Biochemist: A phenylalanine on a loop, just after a proline, stands out at this site on the DUF1934 domain-containing protein from Clostridiaceae bacterium.

The target reads: MKKENVSNTMNKSQQVIIHIISEQWVTGQVLEPMKFMTTGLLTHDEKNDEWTVSYDESEATGMTGTKTSLRLTKDGHVHFIRTGSVQMDVLFESGNHFLSQMETPFGLLDISILTNEVKGNLSEQGGELSLGYSLNVPQQEKISTKLNLTVAPKT

The starting minibinder reads: MRSLLELYNEAVEEFKRRKEEGEPPEALEEVAKEFFEEFIAFVSGSKKRYLKRKAEKVLEEHKDDPEQLMLLAGALVIQYYAFGGA

Predicted structure:
Amino acid sequence: MKKENVSNTMNKSQQVIIHIISEQWVTGQVLEPMKFMTTGLLTHDEKNDEWTVSYDESEATGMTGTKTSLRLTKDGHVHFIRTGSVQMDVLFESGNHFLSQMETPFGLLDISILTNEVKGNLSEQGGELSLGYSLNVPQQEKISTKLNLTVAPKT
Amino acid sequence: MRSLLELYNEAVEEFKRRKEEGEPPEALEEVAKEFFEEFIAFVSGSKKRYLKRKAEKVLEEHKDDPEQLMLLAGALVIQYYAFGGA
């Protein structure tokens, strides 16, 4: 069943099926990939001609109560936002570091994300979004991730 | 049914309570050790079982420093929840 977009905004949304593949590796070890499928929204910001894929996390990812959105900017970057029980706000720009400090009751954690690759092609027909990045957190081995989303209209 | 984030937050609150009440270092070490054991059990049956060895190494290397253990517990929880590692 097709949903109509809200006409009083610059944004139009449609329901989509999202296939997500997350591949990770640490130095010398490729980890078992995580694959899942969910329903969500593909939103077009008509004013800026930008696309956002959003979905609710579930018990399968351990983040029930979290909404995840990925906005593909005109410049080919991805703005990754989680809200709710888990909060994140990261800009993925190819070749750039995202640096953040997380304050905890026990001190500061310096978090570094190096973006290796950002690719995206989204339209009213859906499309694909791909991110490659490396996460570094104190006294942990660096983890590299390749994330692929395939987005298709629901129907 | 308790999520890893709930387990972590409970450990943080218990650690803070014991510290504010002036409990000895061994009582703080117990809170941290218990969380690491729960973390290890939690990840051992999942696709993120590689975090088991990291947690074991952190626990062994910092067993006498409960504040550092709790800080690094936070780092492990961040790694568990990072997108791409969800």
């Amino acid at each position: 069943m097709k949903k109509e977009n809200v006409s009083n905004t610059m944004n139009k949304s449609q329901q989509v099926i999202i296939h997500i593949i997350s591949e990770q590796w640490v130095t010398g070890q490729v980890l078992e990939p995580m694959k899942f499928m969910t329903t969500g929204l593909l939103t077009h910001d008509e004013k800026n001609d930008e696309w956002t894929v959003s979905y609710d996390e579930s018990e399968a990812t351990g983040m029930t109560g979290t909404k995840t959105s990925l906005r593909l900017t005109k410049d080919g970057h991805v703005h990754f936002i989680r809200t709710g029980s888990v909060q994140m706000d990261v800009l993925f720009e190819s070749g750039n570091h995202f640096l953040s400090q997380m304050e905890t009751p026990f001190g500061l954690l310096d978090i570094s994300i190096l973006t290796n690759e950002v690719k995206g092609n989204l339209s009213e027909q859906g499309g694909e979004l791909s991110l490659g990045y490396s996460l570094n957190v104190p006294q942990q081995e660096k983890i590299s991730t390749k994330l692929n989303l395939t987005v298709a209209p629901k129907t | 049914m308790r999520s890893l984030l709930e387990l972590y937050n409970e450990a943080v609150e218990e650690f803070k309570r014991r510290k504010e009440e002036g409990e000895p270092p061994e009582a703080l070490e117990e809170v941290a050790k218990e969380f690491f054991e729960e973390f290890i059990a939690f990840v051992s049956g999942s696709k993120k079982r590689y975090l088991k060895r990291k947690a074991e190494k952190v626990l062994e290397e910092h067993k006498d420093d409960p504040e550092q253990l709790m800080l690094l517990a936070g780092a492990l929880v961040i790694q568990y929840y990072a997108f791409g590692g969800a």

How do they meet?

Structural biologist: Every structure and effect here is computed, with no binding measurements behind it. Binder helices 1 and 4 enclose that target residue, Phe106. Helix 4 continues across hydrophobic target strands, while the binder's Arg49 forms a salt bridge with target Glu32.

Biochemist: The first step makes four swaps in the binder: Tyr8Phe, Arg49Tyr, Lys54Arg and Gln79Lys. What happens?

Structural biologist: Predicted binding is about the same, so the start remains the running best. Tyr49 gives up the salt bridge, and Phe8 finds no lasting partner. Arg54 moves its hydrogen bond from the target's Glu141 backbone to that of Gln139. Lys79 bonds to the Glu141 backbone while still lying against target Gln140 and Ile143. Gains and losses may cancel.

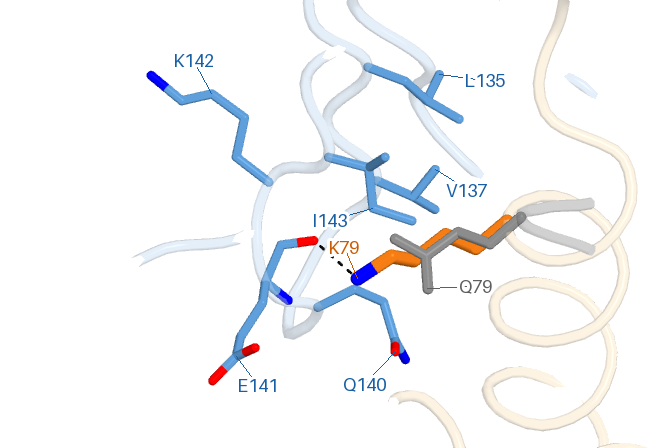
Gln79Lys near target Gln140, Glu141 and Ile143, with the old side chain gray, the new one orange and target residues blue. These views use one predicted model apiece and draw its polar contacts as dashes; only those that persist from model to model count as bonds in the text.

Biochemist: What about Lys54Leu, Ala75Val, Leu76Tyr and Phe83Tyr?

Structural biologist: The design is about as likely to bind, by the model, and none is kept. Leu54 trades a hydrogen bond for contact with target Glu141 and Ile143, Val75 reaches target Val137, and Tyr76 bonds to target Gln140. Tyr83 switches its backbone bond from target Tyr133 to Gln24. Meanwhile, binder Leu71 slips off target Phe106 and Gly107.

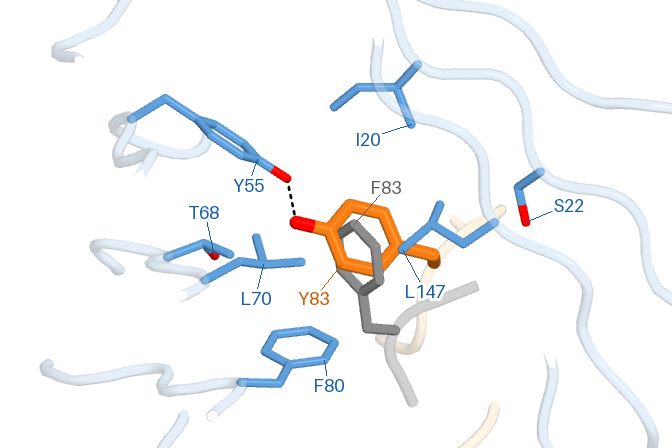
Phe83Tyr with target Ser22, Tyr55 and Phe80.

Biochemist: And Val58Ile alone, in helix 3?

Structural biologist: Expected binding hardly changes, and the start stays. Either side chain only grazes target Gln140, so the extra carbon apparently has little to do.

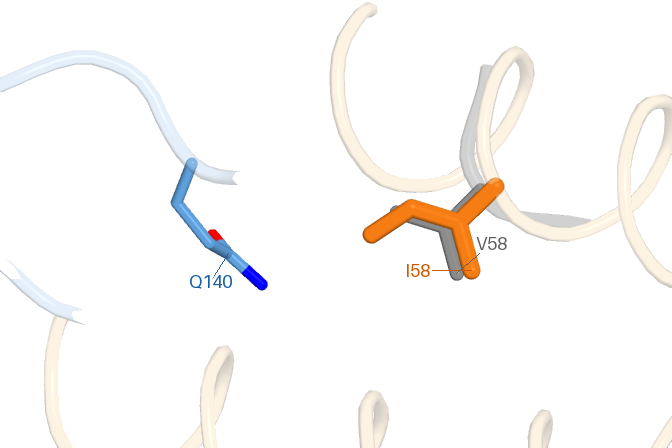
Val58Ile beside target Gln140.

Biochemist: Next come Phe15Trp, Lys47His, Tyr50Trp and Phe83Tyr.

Structural biologist: The prediction is level with the start, so these are dropped. The binder shifts position. Trp15 covers target Pro105 as well as Phe106, and Trp50 stays on target Leu31, but His47 largely leaves target Met34. Tyr83 moves from target Phe80 to Gln24. The larger rings seem only to rearrange the interface.

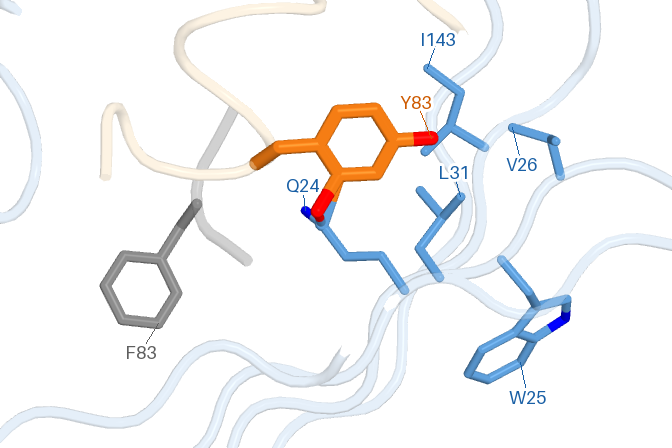
Phe83Tyr near target Gln24, Val26 and Leu31, with the old binder laid onto the new pose.

Biochemist: How do Phe15His, Leu71Phe, Ala82Leu and Phe83Ile fare?

Structural biologist: This design is expected to be a stronger binder and becomes the running best. His15 stays on target Phe106. In helix 4, Phe71 keeps the leucine's partners and adds target Leu108 and Pro138. Leu82 reaches target Met88 and Leu135, where alanine had little contact, and its backbone bonds to target Tyr133. Ile83 leaves target Phe80 for Gln24, Leu135 and Ile143. Burying more hydrophobic surface plausibly helps, though no swap can take sole credit.

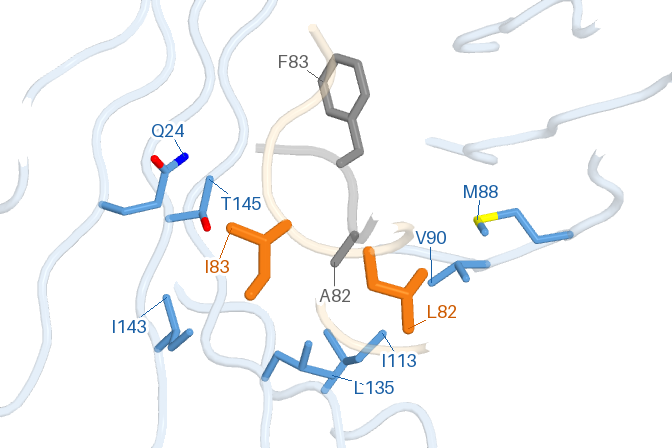
Phe83Ile and Ala82Leu among target Gln24, Met88, Leu135 and Ile143.

Biochemist: What does Val58Trp do on that background?

Structural biologist: It makes the design less likely to bind, by the model, so valine stays. Tryptophan leans on target Gln140, which valine only brushes, but binder residues 71, 72 and 75 lose target Pro138, Gln139 and Val137, respectively. Since isoleucine was tolerated, I infer that the much bulkier ring disturbs the fit against this loop.

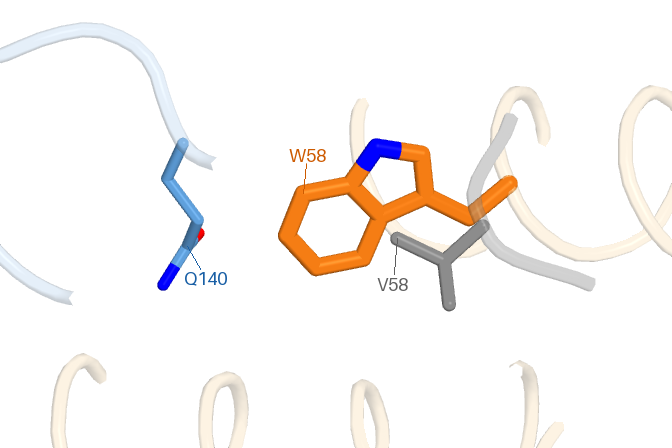
Val58Trp beside target Gln140.

Biochemist: Take Leu5Met, Val58Ile, Phe71Leu and Ala86Asp together.

Structural biologist: A weaker binder is expected, and the running best holds. Leucine at 71 no longer reaches target Leu108 or Pro138. Asp86 brings a charge to where alanine rested on target Phe36, and makes only faint contacts. Met5 has no steady partner, and binder Arg49 loses its salt bridge. Val58Ile was neutral earlier, so the other swaps are likelier causes.

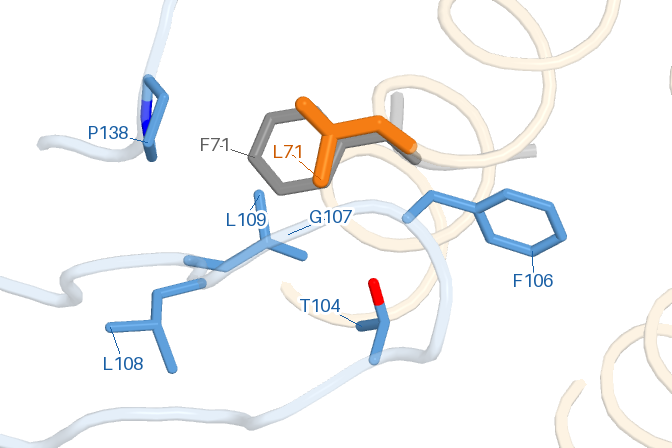
Phe71Leu with target Phe106, Leu108, Leu109 and Pro138.

Biochemist: And Arg49Lys, Tyr50Phe, Gly84Asn and Ala86Ser?

Structural biologist: Predicted binding stays much the same, and none carries forward. Lys49 keeps the charge but not the salt bridge, while Phe50 adds target Gln24 to its contact with Leu31. In the binder's tail, Asn84 meets target Thr61 and Ser86 leaves target Phe36. The salt bridge looks dispensable, having now vanished in two neutral steps.

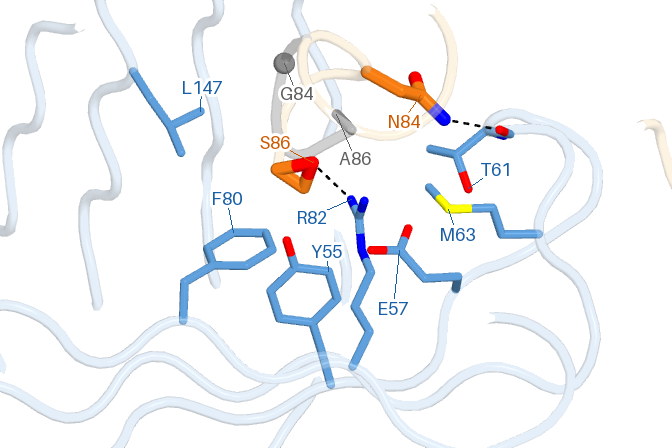
Gly84Asn and Ala86Ser near target Thr61, Phe80 and Arg82.

Biochemist: What about Lys16Leu by itself, in helix 1?

Structural biologist: By the model, the design is more likely to bind, and it becomes the running best. Lysine had no stable contact, whereas leucine settles against target Pro105. A proline ring offers a nonpolar surface, which probably suits leucine better than a flexible, charged side chain. Binder Tyr50 also gains a hydrogen bond to target Glu141. This time the credit belongs to one swap.

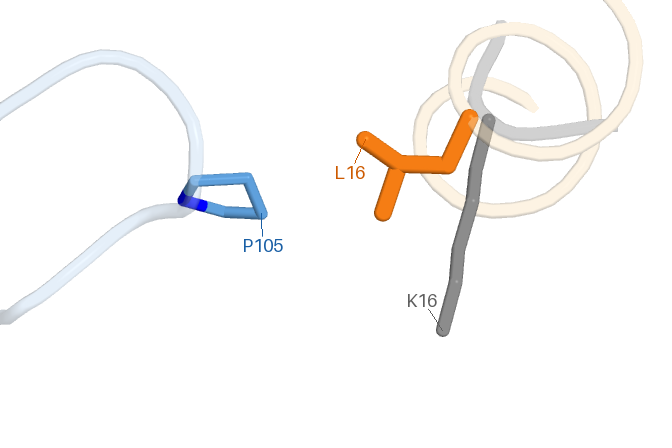
Lys16Leu beside target Pro105.

Biochemist: Then Leu5Ile, Phe71Tyr, Tyr81Phe and Ala86Val?

Structural biologist: The result is expected to be a stronger binder, and all four join the running best. Tyr71 keeps the ring's contacts and adds a hydrogen bond to the target's Leu108 backbone. Phe81 holds target Met63 and Val86 just as tyrosine did, suggesting that hydroxyl was unnecessary. The binder's own Val86 lies against target Ile20 and Met34 instead of Phe36, while Ile5 stays peripheral. The new bond may help, but it isn't tested alone.

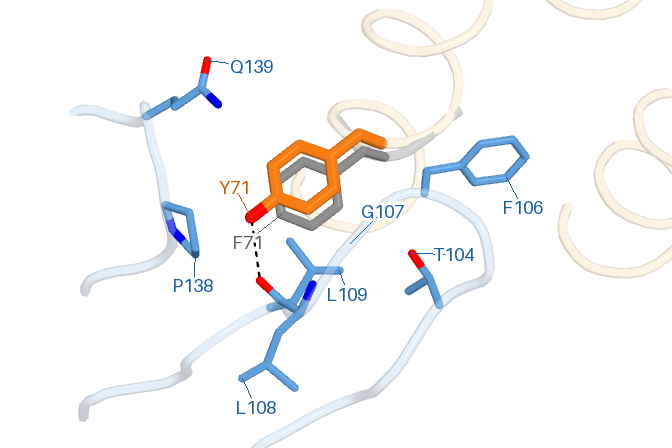
Phe71Tyr with target Phe106, Gly107, Leu108 and Pro138.

Biochemist: Where do Val12Glu, Ala75Met, Tyr80Phe and Leu82His lead?

Structural biologist: To a design far less likely to bind, by the model, so they are discarded. Glu12 loses valine's hold on target Pro105 and Phe106, and binder His15 and Leu16 also leave that loop. His82 keeps target Leu135 but loses Met88, Ile113 and the bond to Tyr133. Phe80 cannot make tyrosine's bonds to the target backbone at Thr61 and Gly62. Met75 gains contact with target Leu109, but putting polar groups into two hydrophobic patches probably costs more.

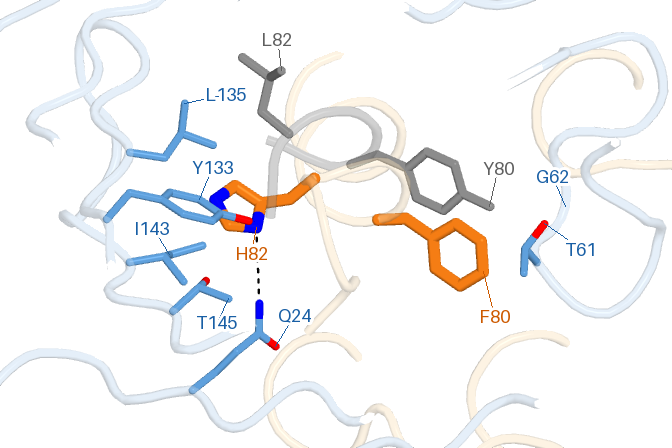
Leu82His and Tyr80Phe with target Thr61, Gly62, Tyr133 and Leu135.

Biochemist: What comes of Ser46Thr and Gly84Thr?

Structural biologist: The pair is expected to make a stronger binder and gives the new running best. Thr46, in helix 2, touches target Gly62, where serine had no regular partner. Glycine at 84 offered only backbone bonds, to target Ser22 and Thr145. Threonine bonds through its backbone to target Ser22 and Gln24, rests against Phe36 and hydrogen-bonds to Arg82. Its methyl and hydroxyl seem suited to this mixed surface, although either swap could be responsible.

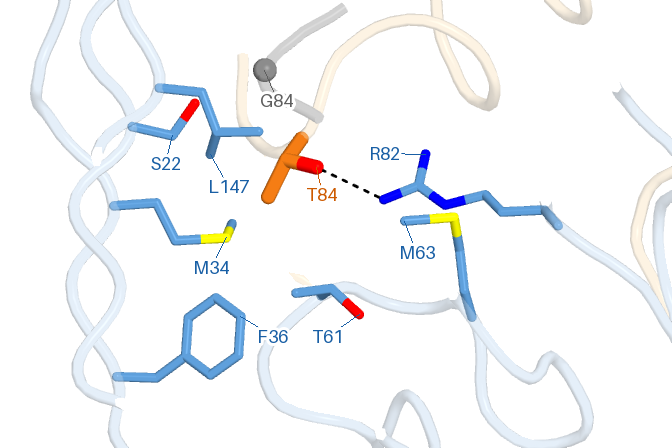
Gly84Thr among target Ser22, Phe36 and Arg82.

Biochemist: How about Val12Ala with Gln79Ser?

Structural biologist: That design is less likely to bind, by the model, and neither swap stays. Ala12 retains target Phe106 but falls short of Pro105. Gln79 stretched across target Leu135, Val137, Gln140 and Ile143, whereas serine offers only a hydrogen bond to Gln140. Both shorter side chains presumably leave nonpolar surface uncovered.

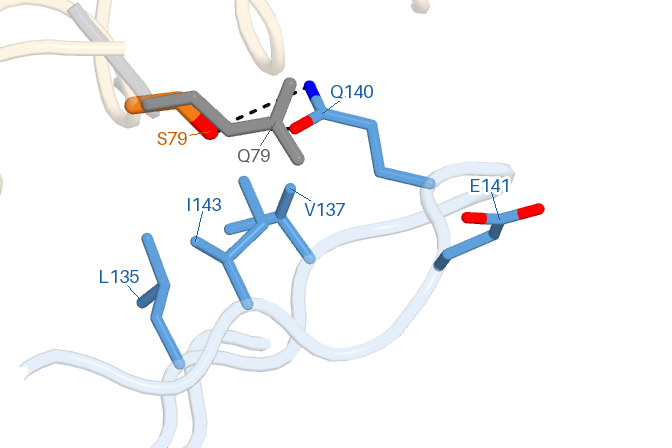
Gln79Ser near target Leu135, Val137, Gln140 and Ile143.

Biochemist: And Tyr71Phe with Gln79Ser?

Structural biologist: Again the expectation is a weaker binder, leaving the running best unchanged. Phe71 preserves the ring's contacts but loses the bond to target Leu108, and Ser79 gives up the same surface as before. Serine appears in both setbacks, while the long Lys79 was part of a neutral step, so length may matter there. The contribution of the hydroxyl at 71 remains unresolved.

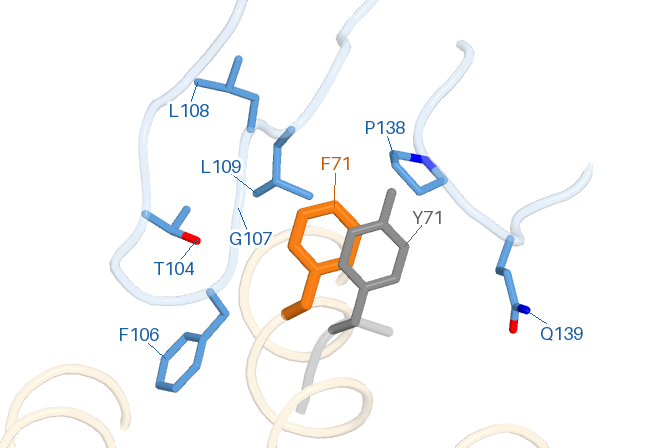
Tyr71Phe with target Phe106, Leu108 and Pro138.

Biochemist: Consider Lys48Arg, Glu67Asn, Gln79Phe and Tyr80Gly.

Structural biologist: Binding becomes far less likely, by the model, and none is retained. The binder cannot be placed reliably, so only the old contacts are informative. Lys48 and Tyr80 bonded to the target backbone at Thr61 and Gly62, Glu67 lay against target Phe106, and Gln79 covered the patch around target Val137. Glycine might also loosen helix 4, but that is conjecture.

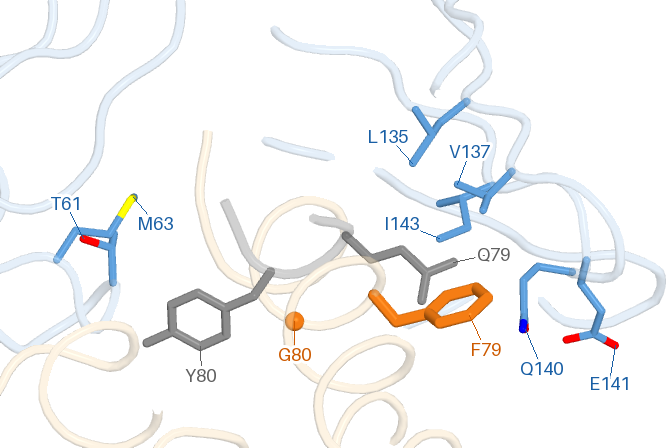
Gln79Phe and Tyr80Gly with target Thr61, Leu135, Val137 and Ile143.

Biochemist: What of Phe42Asn, Ile78Val, Tyr80Trp and Phe81Trp?

Structural biologist: A much weaker binder is expected, so the running best stands. Val78 keeps target Ile111 but loses Met102, Leu109 and Val137. Trp80 loses the bond to target Gly62, and Trp81 loses target Met63 and the backbone bond to Arg82. Asn42 makes no lasting contact. Helix 4 seems sensitive to side chains that are either too small or too large.

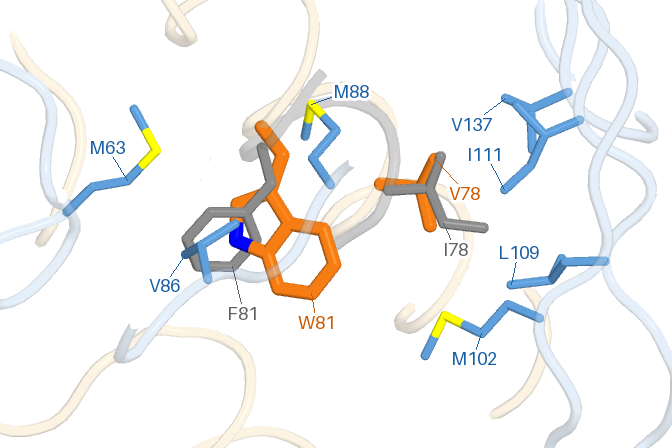
Ile78Val and Phe81Trp among target Met63, Val86, Met102 and Ile111.

Biochemist: And Val58Tyr, Tyr71Met, Leu82Val and Ile83Lys?

Structural biologist: This design is far less likely to bind, by the model, and is set aside. No dependable arrangement emerges, so contacts cannot identify the cause. The swaps remove the ring beside target Leu108, shorten the side chain meeting target Met88, put a charge where isoleucine met target Leu135 and Ile143, and add bulk at binder position 58.

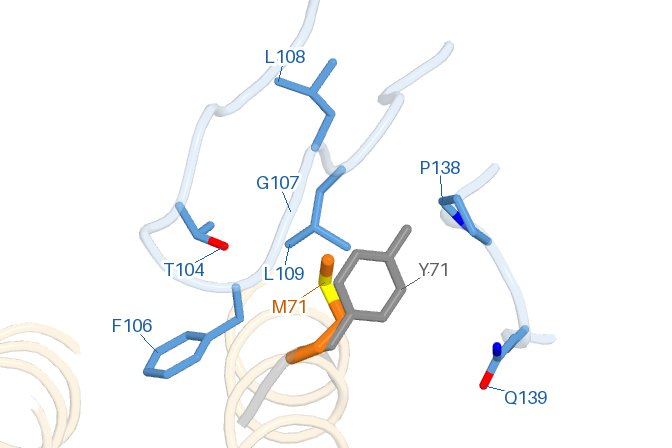
Tyr71Met with target Phe106, Leu108, Leu109 and Pro138.

Biochemist: Which design is best overall?

Structural biologist: The one completed by Ser46Thr and Gly84Thr. It is expected to be a far stronger binder than the start, and its interface is predicted with confidence.

Its sequence is: MRSLIELYNEAVEEHLRRKEEGEPPEALEEVAKEFFEEFIAFVSGTKKRYLKRKAEKVLEEHKDDPEQLMYLAGALVIQYFLITGV

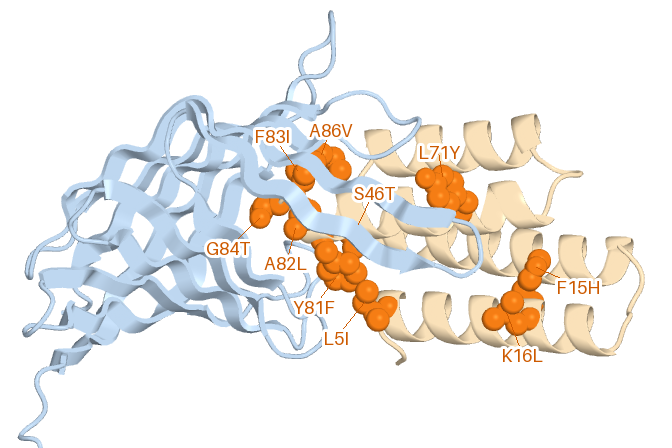
The whole final complex, with the target pale blue, the binder pale orange and side chains that differ from the start as orange spheres.

Biochemist: So what does this target want from a binder?

Structural biologist: The predictions favor nonpolar cover for target Pro105 and Phe106, from binder Val12 and Leu16, and an aromatic ring at 71, with tyrosine also bonding to the target's Leu108 backbone. Over the target's hydrophobic strands, they favor binder Ile78, Phe81, Leu82 and Ile83, with a long side chain such as glutamine at 79. At the more polar edge, binder Tyr80 and Thr84 supply hydrogen bonds.

They disfavor charged or polar replacements at binder positions 12, 82 and 83, shortening at 78 or 79, losing the tyrosine at 80, and tryptophan at 58 or 81. Most of these preferences are inferred from grouped swaps; the clearest predictions are for leucine at 16 and against tryptophan at 58.